Interviewer: The target is an ARMC9 CTLH-like domain-containing protein from Mesangiospermae, with this sequence: MVLITTFSKLEVSILRYYIVQAVQFGRKDKLTEFFGIYGNDLLQSGQDWTPWFAIPYLKNPSLDPQFRVYFSREWFDALHLSFRNFLSEIFNGTHILQQKLCLMF

The starting nanobody, numbered sequentially along its chain, is: EVQLVESGGGLVQPGGSLRLSCAASGGTIGPGMVGWFRQAPGKEREFVAAIVTRSGGAAYADSVKGRFTISADNSKNTAYLQMNSLKPEDTAVYYCAKPSSSDGDDWGQGTLVTVSS

The two are predicted to dock like this:
């Protein structure tokens, strides 16, 4: 239960990072494409994606109270560390599933 | 470019229903997303609902979830917002838009919904 929840959080965070990067580089075309392709899957995932569907319409999501945390260095550093640790477990040991259950996407 | 025109607003009593329409001209309403937003007097424009027109997947603001339903009819080139169980706080000018129009301030005239006794 806990390990599955941890994996879901990492996946959600990586997808949110993609959206944030598209915003920061002014790529509204990538935002439209992302939601056009993945929107149904996001809505069915059981994660709270509803507020994120408004991001393509916002002029400056980094100032919106709902989203400003995802533009912070602290949030990125935490994600970067979590992702590095996940990759380290995968590449350094084929048995990280016994500890973290993170190989199944 | 595709132009979106809102209609269907009006005066309705609390608990009543309205259906708003978002008709596309100069192009098709698909592909991508169509969203509804609203702006009450003295407030910022806020998200209400969005639909992925190809698949029909829809997202709703918490304040309208369970009461409002967004849909799209590609054969009629129109998106709809069915609003049920209306409350006075739903009073606003309602706008529909596509994300591609967000590069500028491409909001239309909107359609006024007034919920009052």

Designer: Every structure and outcome here is a model's prediction, not a laboratory measurement.

Interviewer: Take G57I in CDR2, where the glycine backbone hydrogen-bonds to target Asn40. Does it retain, exceed or fall short of the starting design's binding?

Designer: It is predicted to exceed it and becomes the current lead. Isoleucine packs against target Gly36, Gly39 and Asn40 in place of that bond. Those glycines leave an exposed patch of helix that a nonpolar side chain probably covers well.

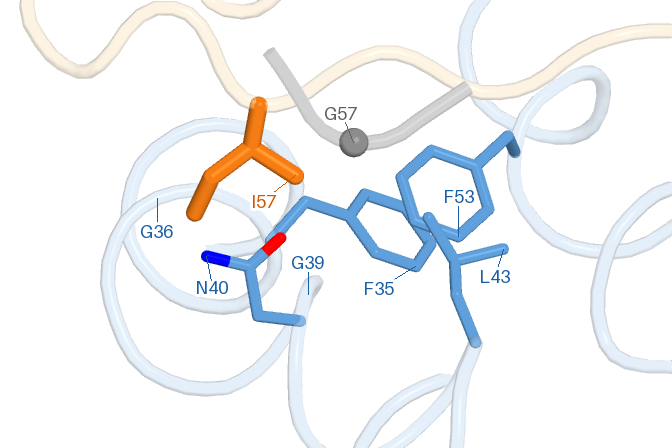
G57I beside target Gly36, Gly39 and Asn40, with the old side chain gray, the new one orange and target residues blue. The close-ups each come from a single predicted structure, whose polar contacts are dashed; the discussion ignores those that don't recur across predictions.

Interviewer: Binder Ala97, in CDR3, rests against target Tyr57. Does A97E lose affinity?

Designer: Yes, predicted affinity drops. Glutamate still touches the tyrosine, but probably pays a price for burying its charge.

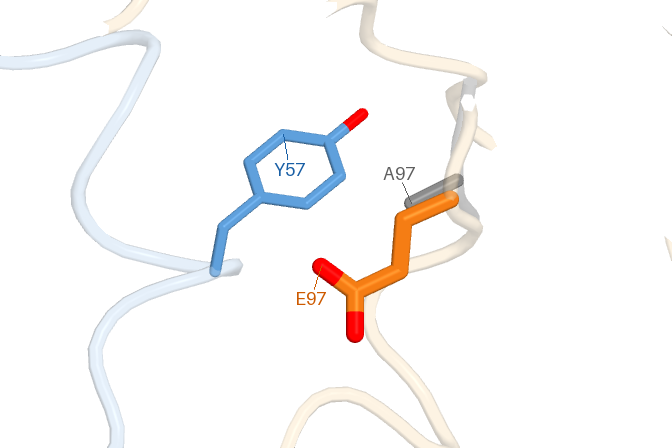
A97E beside target Tyr57.

Interviewer: Nearby, binder Pro99 contacts target Pro56 and Tyr57. Would I regret ordering P99L?

Designer: No, modelled binding improves, making this candidate the current lead. Leucine keeps those contacts and reaches target Lys28, while binder Met33 leaves target Thr32 and gains a backbone hydrogen bond to Tyr57. A flexible nonpolar side chain may fit the two rings more closely.

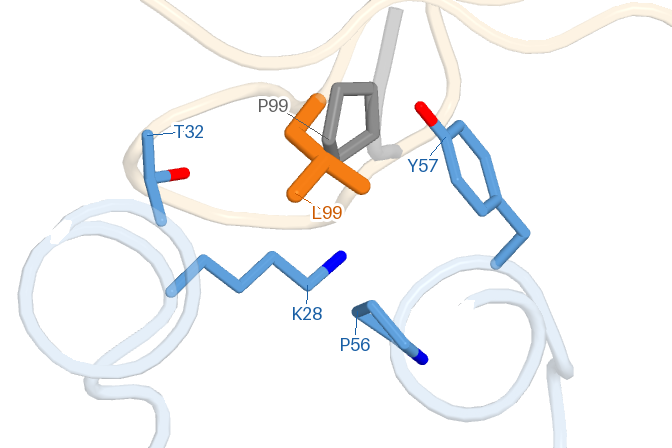
P99L with target Lys28, Pro56 and Tyr57.

Interviewer: Ser101 in CDR3 has no steady target contact. Is S101R a better binder than the current lead?

Designer: No, they are predicted to be on par, so serine stays. Arginine only grazes target Gly26 and Asp29. Binder Asp105 gains a salt bridge to target Lys28, without evident benefit.

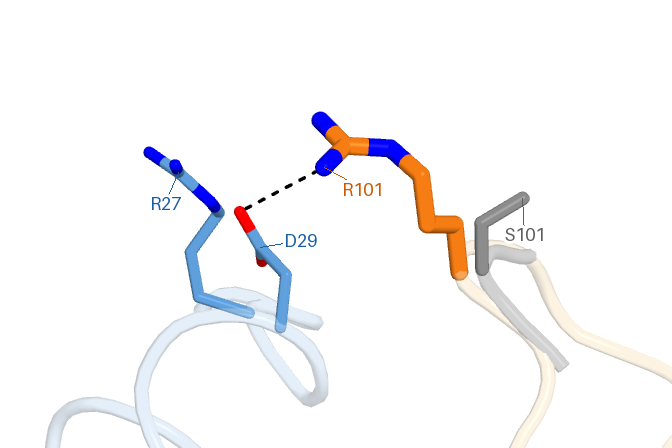
S101R near target Arg27 and Asp29.

Interviewer: Met33 in CDR1 lies against target Phe35, Phe53 and Tyr57, and has that backbone bond. How does M33I compare?

Designer: It falls far short in predicted binding, with no reliable bound arrangement. Methionine's long, unbranched chain can probably thread among these aromatic rings in a way isoleucine cannot.

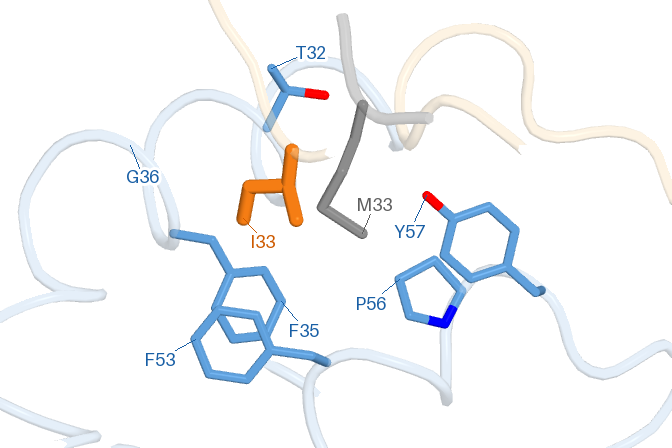
M33I with target Phe35, Phe53 and Tyr57.

Interviewer: Binder Leu99 touches target Lys28, Pro56 and Tyr57. Does L99Y cost affinity?

Designer: Yes, computed affinity falls. Tyrosine keeps those partners and adds target Leu31, but binder Met33 stops packing against Tyr57. The bigger ring may disturb its neighbors more than its reach is worth.

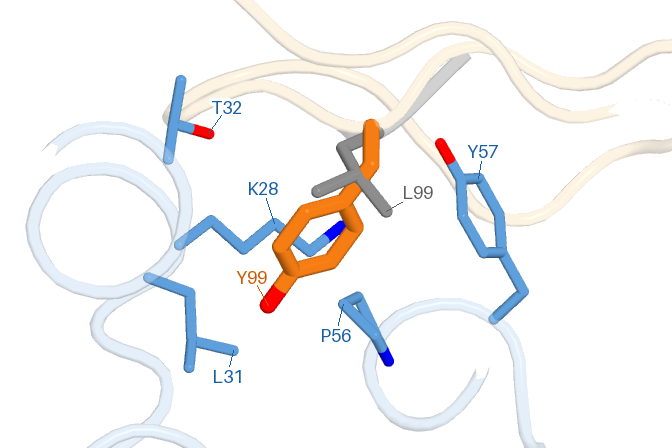
L99Y with target Lys28, Leu31, Pro56 and Tyr57.

Interviewer: Binder Ile57 covers target Gly36, Gly39 and Asn40. Is I57S an order I'd regret?

Designer: Probably, since predicted binding gets much worse and the model cannot place the nanobody confidently. Serine is likely too small and polar to cover that patch.

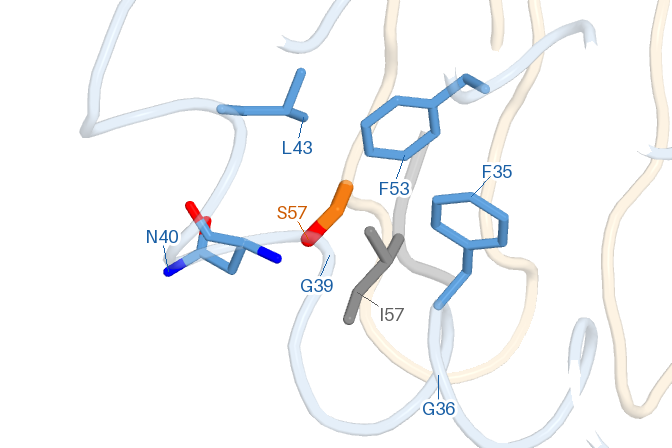
I57S beside target Gly36, Gly39 and Asn40.

Interviewer: Binder Gly35, in CDR1, hydrogen-bonds through its backbone to target Tyr57. Does G35F make a better binder?

Designer: No, it is predicted to be far poorer, with no dependable binding position. Having no side chain here probably leaves room for the tyrosine, room that phenylalanine would fill.

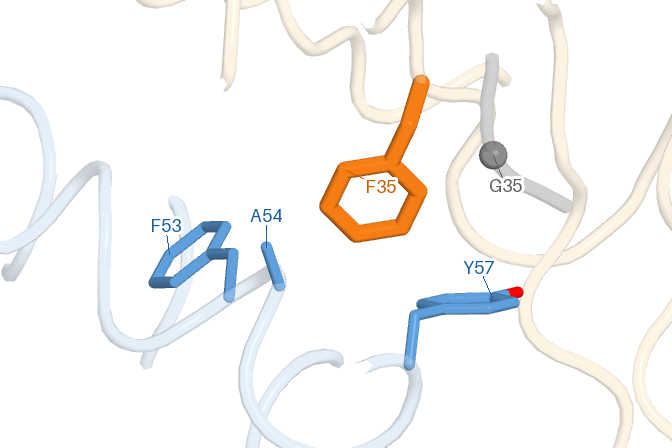
G35F with target Phe53, Ala54 and Tyr57.

Interviewer: Next door, binder Val34 just brushes target Tyr57. Where does V34Y stand against the current lead?

Designer: It retains the predicted binding and is not adopted. The new tyrosine also makes only glancing contact, suggesting this side chain contributes little to the interface. Binder Gly35 loses its bond to Tyr57 without a clear penalty.

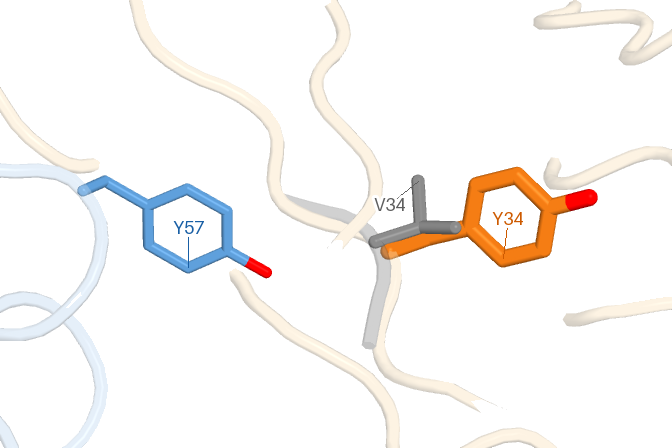
V34Y near target Tyr57.

Interviewer: Gly30 in CDR1 makes no lasting contact with the target. Is affinity lost with G30S?

Designer: No, it gains predicted affinity and becomes the current lead. Serine makes no lasting contact either. The salt bridge from binder Asp105 to target Lys28 appears, but it also did with S101R, so the contacts don't explain the gain. Serine might steady the loop.

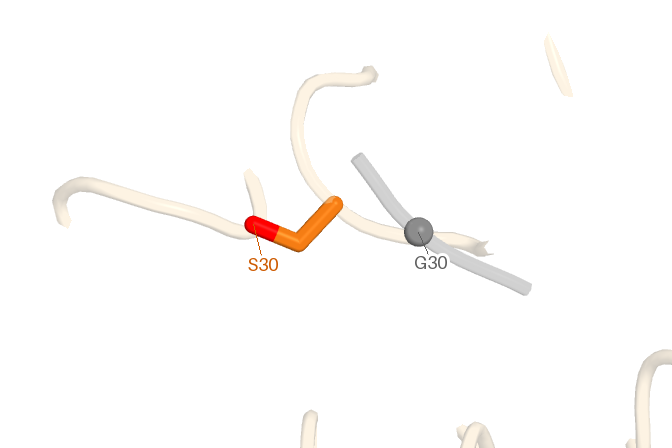
G30S, with no target residue close enough to be drawn.

Interviewer: Val52 in CDR2 sits against target Phe35 and Gly36. Would I be sorry to order V52A?

Designer: Probably, as modelled binding worsens sharply. Alanine loses Phe35 and hardly reaches Gly36. Binder Ser55 gains a hydrogen bond to the Gly36 backbone, which apparently cannot replace valine's nonpolar bulk.

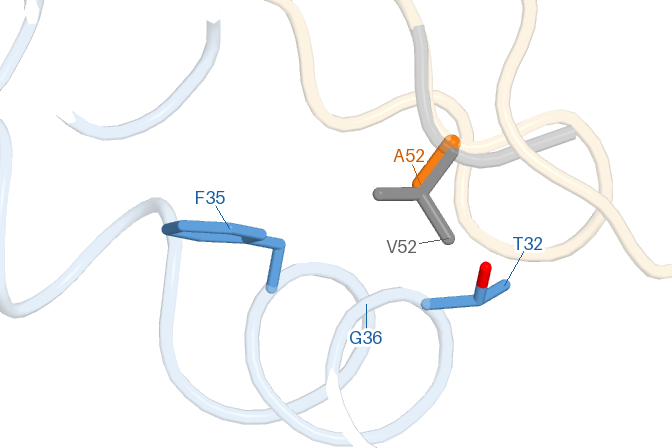
V52A with target Phe35 and Gly36.

Interviewer: Ser100 in CDR3 lightly touches target Lys28. Does S100E beat the current lead?

Designer: No, it is the poorer binder in the predictions. Glutamate hydrogen-bonds to target Thr32, binder Ser102 gains a backbone bond to Lys28, and binder Asp105 switches its salt bridge from Lys28 to target Lys59. Meanwhile, binder Met33 and Trp107 lose their packing on Tyr57, which probably outweighs the polar gains.

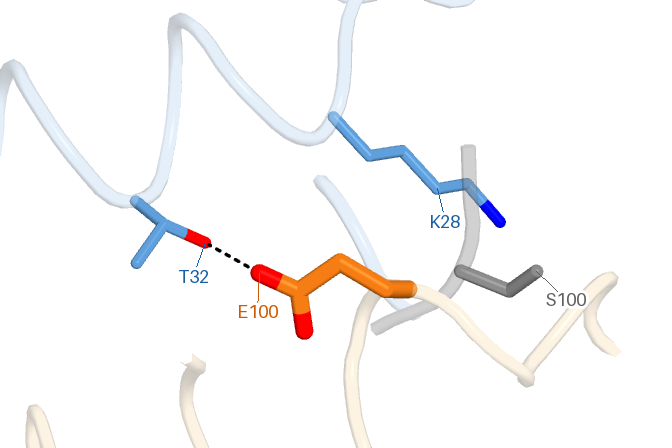
S100E with target Lys28 and Thr32.

Interviewer: Back to binder Ala97, against target Tyr57. Does A97M match, exceed or fall short of the current lead?

Designer: Its computed binding falls short. Methionine touches the tyrosine, but binder Trp107 no longer does, and the Asp105 salt bridge goes. With charged glutamate and nonpolar methionine both worse, limited space is the likely common cause.

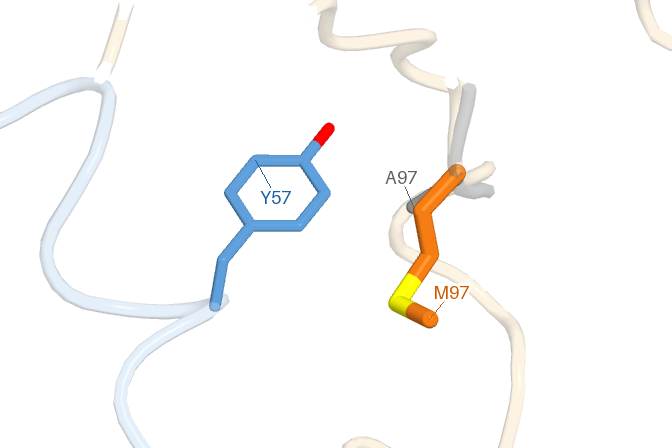
A97M beside target Tyr57.

Interviewer: Does I57L give up affinity at the patch binder Ile57 covers, target Gly36, Gly39 and Asn40?

Designer: Yes, the prediction is weaker binding. Leucine keeps Gly39 and Asn40 but trades Gly36 for target Phe53. The two side chains are the same size, so isoleucine's branch nearer the backbone probably suits this surface better.

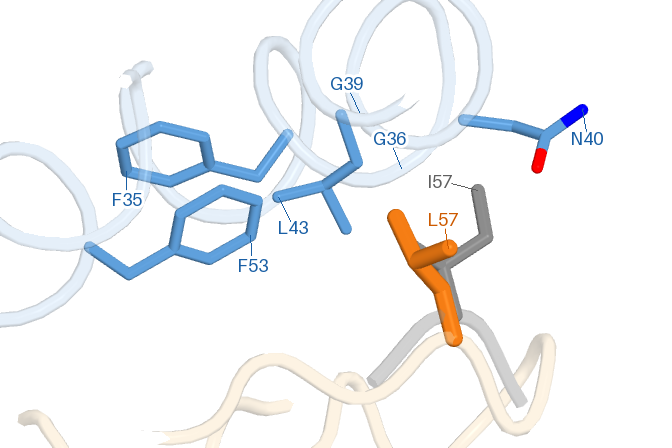
I57L with target Gly36, Gly39, Asn40 and Phe53.

Interviewer: Asp105 in CDR3 forms the salt bridge to target Lys28. Would I regret D105V?

Designer: No, predicted binding improves, and this is now the current lead. Valine gives up the bridge and packs on target Tyr57, while binder Asp103 settles against target Gly26. Enclosing the ring is plausibly worth more than a charge pair that competes with water.

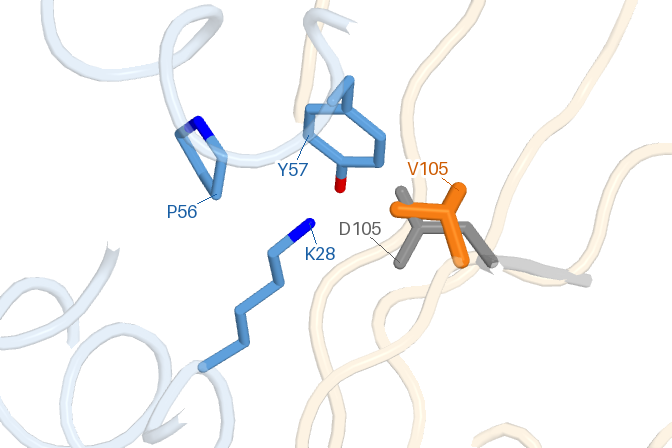
D105V with target Lys28, Pro56 and Tyr57.

Interviewer: With binder Asp103 resting on that Gly26, in a target loop, is D103N the better binder?

Designer: No, they come out level in the model, so aspartate stays. Asparagine makes the same contact, suggesting the charge matters little here.

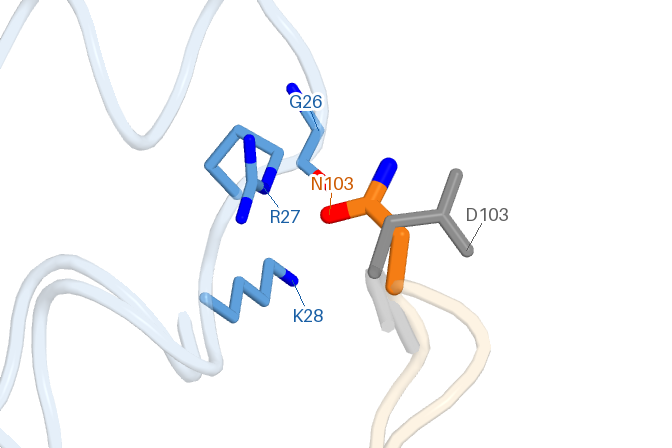
D103N with target Gly26, Arg27 and Lys28.

Interviewer: Consider I57S again, now with binder Ser30 and Val105 present. Isoleucine still covers target Gly36, Gly39 and Asn40. How does the candidate compare?

Designer: It falls short in predicted binding, though less severely than before. Serine only skims those residues and target Phe35, while binder Val105 picks up Lys28. The intervening substitutions may cushion the loss, but their separate effects are unclear.

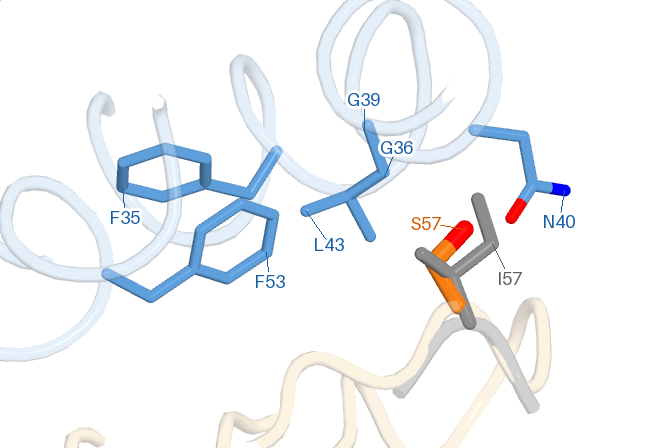
I57S with target Phe35, Gly36, Gly39 and Asn40.

Interviewer: Binder Leu99 now packs on target Pro56 and Tyr57. Does L99R lose affinity?

Designer: Yes, a large loss is predicted. Arginine touches Pro56 and target Lys28 but leaves Tyr57. Binder Met33 trades target Phe53 for Thr32, and binder Asp103 leaves Gly26. A long, positive side chain beside a lysine probably unsettles this nonpolar cluster.

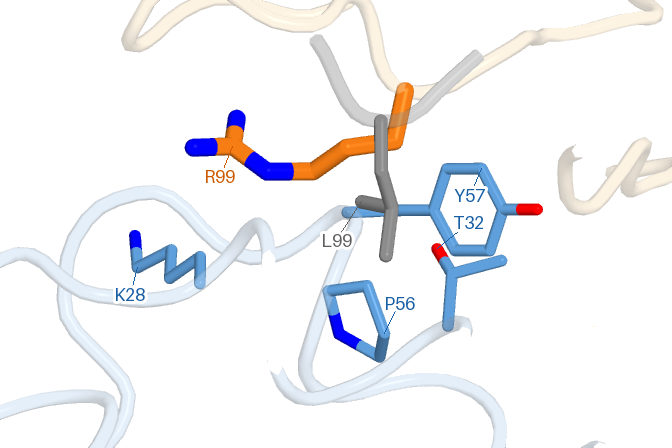
L99R with target Lys28, Pro56 and Tyr57.

Interviewer: And would I regret I57H, replacing binder Ile57 over target Gly36, Gly39 and Asn40?

Designer: Probably, because modelled binding declines. Histidine hydrogen-bonds to the backbone of target Phe35 and Gly36 and packs on Asn40, but no longer lies against the glycines. Close nonpolar coverage seems to count for more than those bonds.

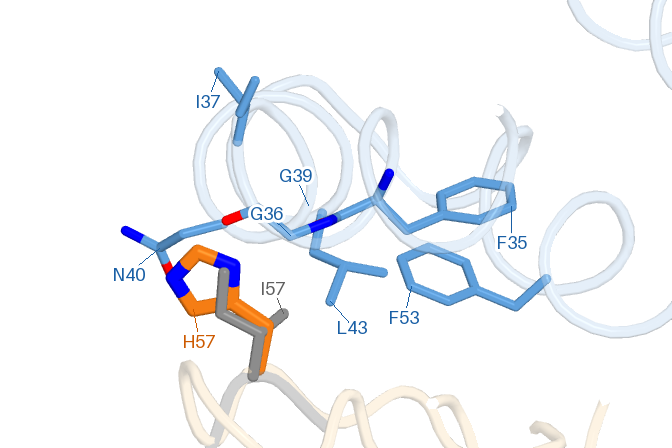
I57H with target Phe35, Gly36, Gly39 and Asn40.

Interviewer: Which design comes out best overall?

Designer: The one carrying G30S/G57I/P99L/D105V, predicted to bind far better than the start, with a confidently modelled interface. Its sequence is: EVQLVESGGGLVQPGGSLRLSCAASGGTISPGMVGWFRQAPGKEREFVAAIVTRSGIAAYADSVKGRFTISADNSKNTAYLQMNSLKPEDTAVYYCAKLSSSDGVDWGQGTLVTVSS

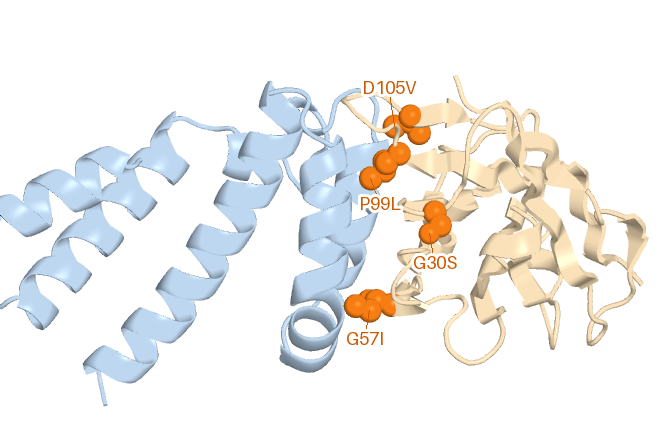
The whole final complex, with the target pale blue, the binder pale orange and side chains that differ from the start as orange spheres.

Interviewer: So what does this target want from a binder?

Designer: The predictions favor closely fitted nonpolar contact in two areas. The first centers on target Tyr57, surrounded by binder Met33, Leu99, Val105 and framework Phe37 and Trp107, with Met33 also reaching target Phe35 and Phe53. They favor flexible methionine at binder position 33, medium aliphatic side chains at 99 and 105, and small residues, Gly35 and Ala97, that appear to leave the ring room.

The second is the target helix from Phe35 to Asn40, where the favored residues are binder Val52 and Ile57, both branched close to the backbone. Serine is preferred to glycine at binder position 30 for unclear reasons, while positions 34, 101 and 103 tolerate the substitutions tried.

The predictions argue against crowding target Tyr57, putting charge at binder positions 97, 99 or 100, shrinking Val52 or Ile57, and trading snug packing for extra hydrogen bonds or salt bridges.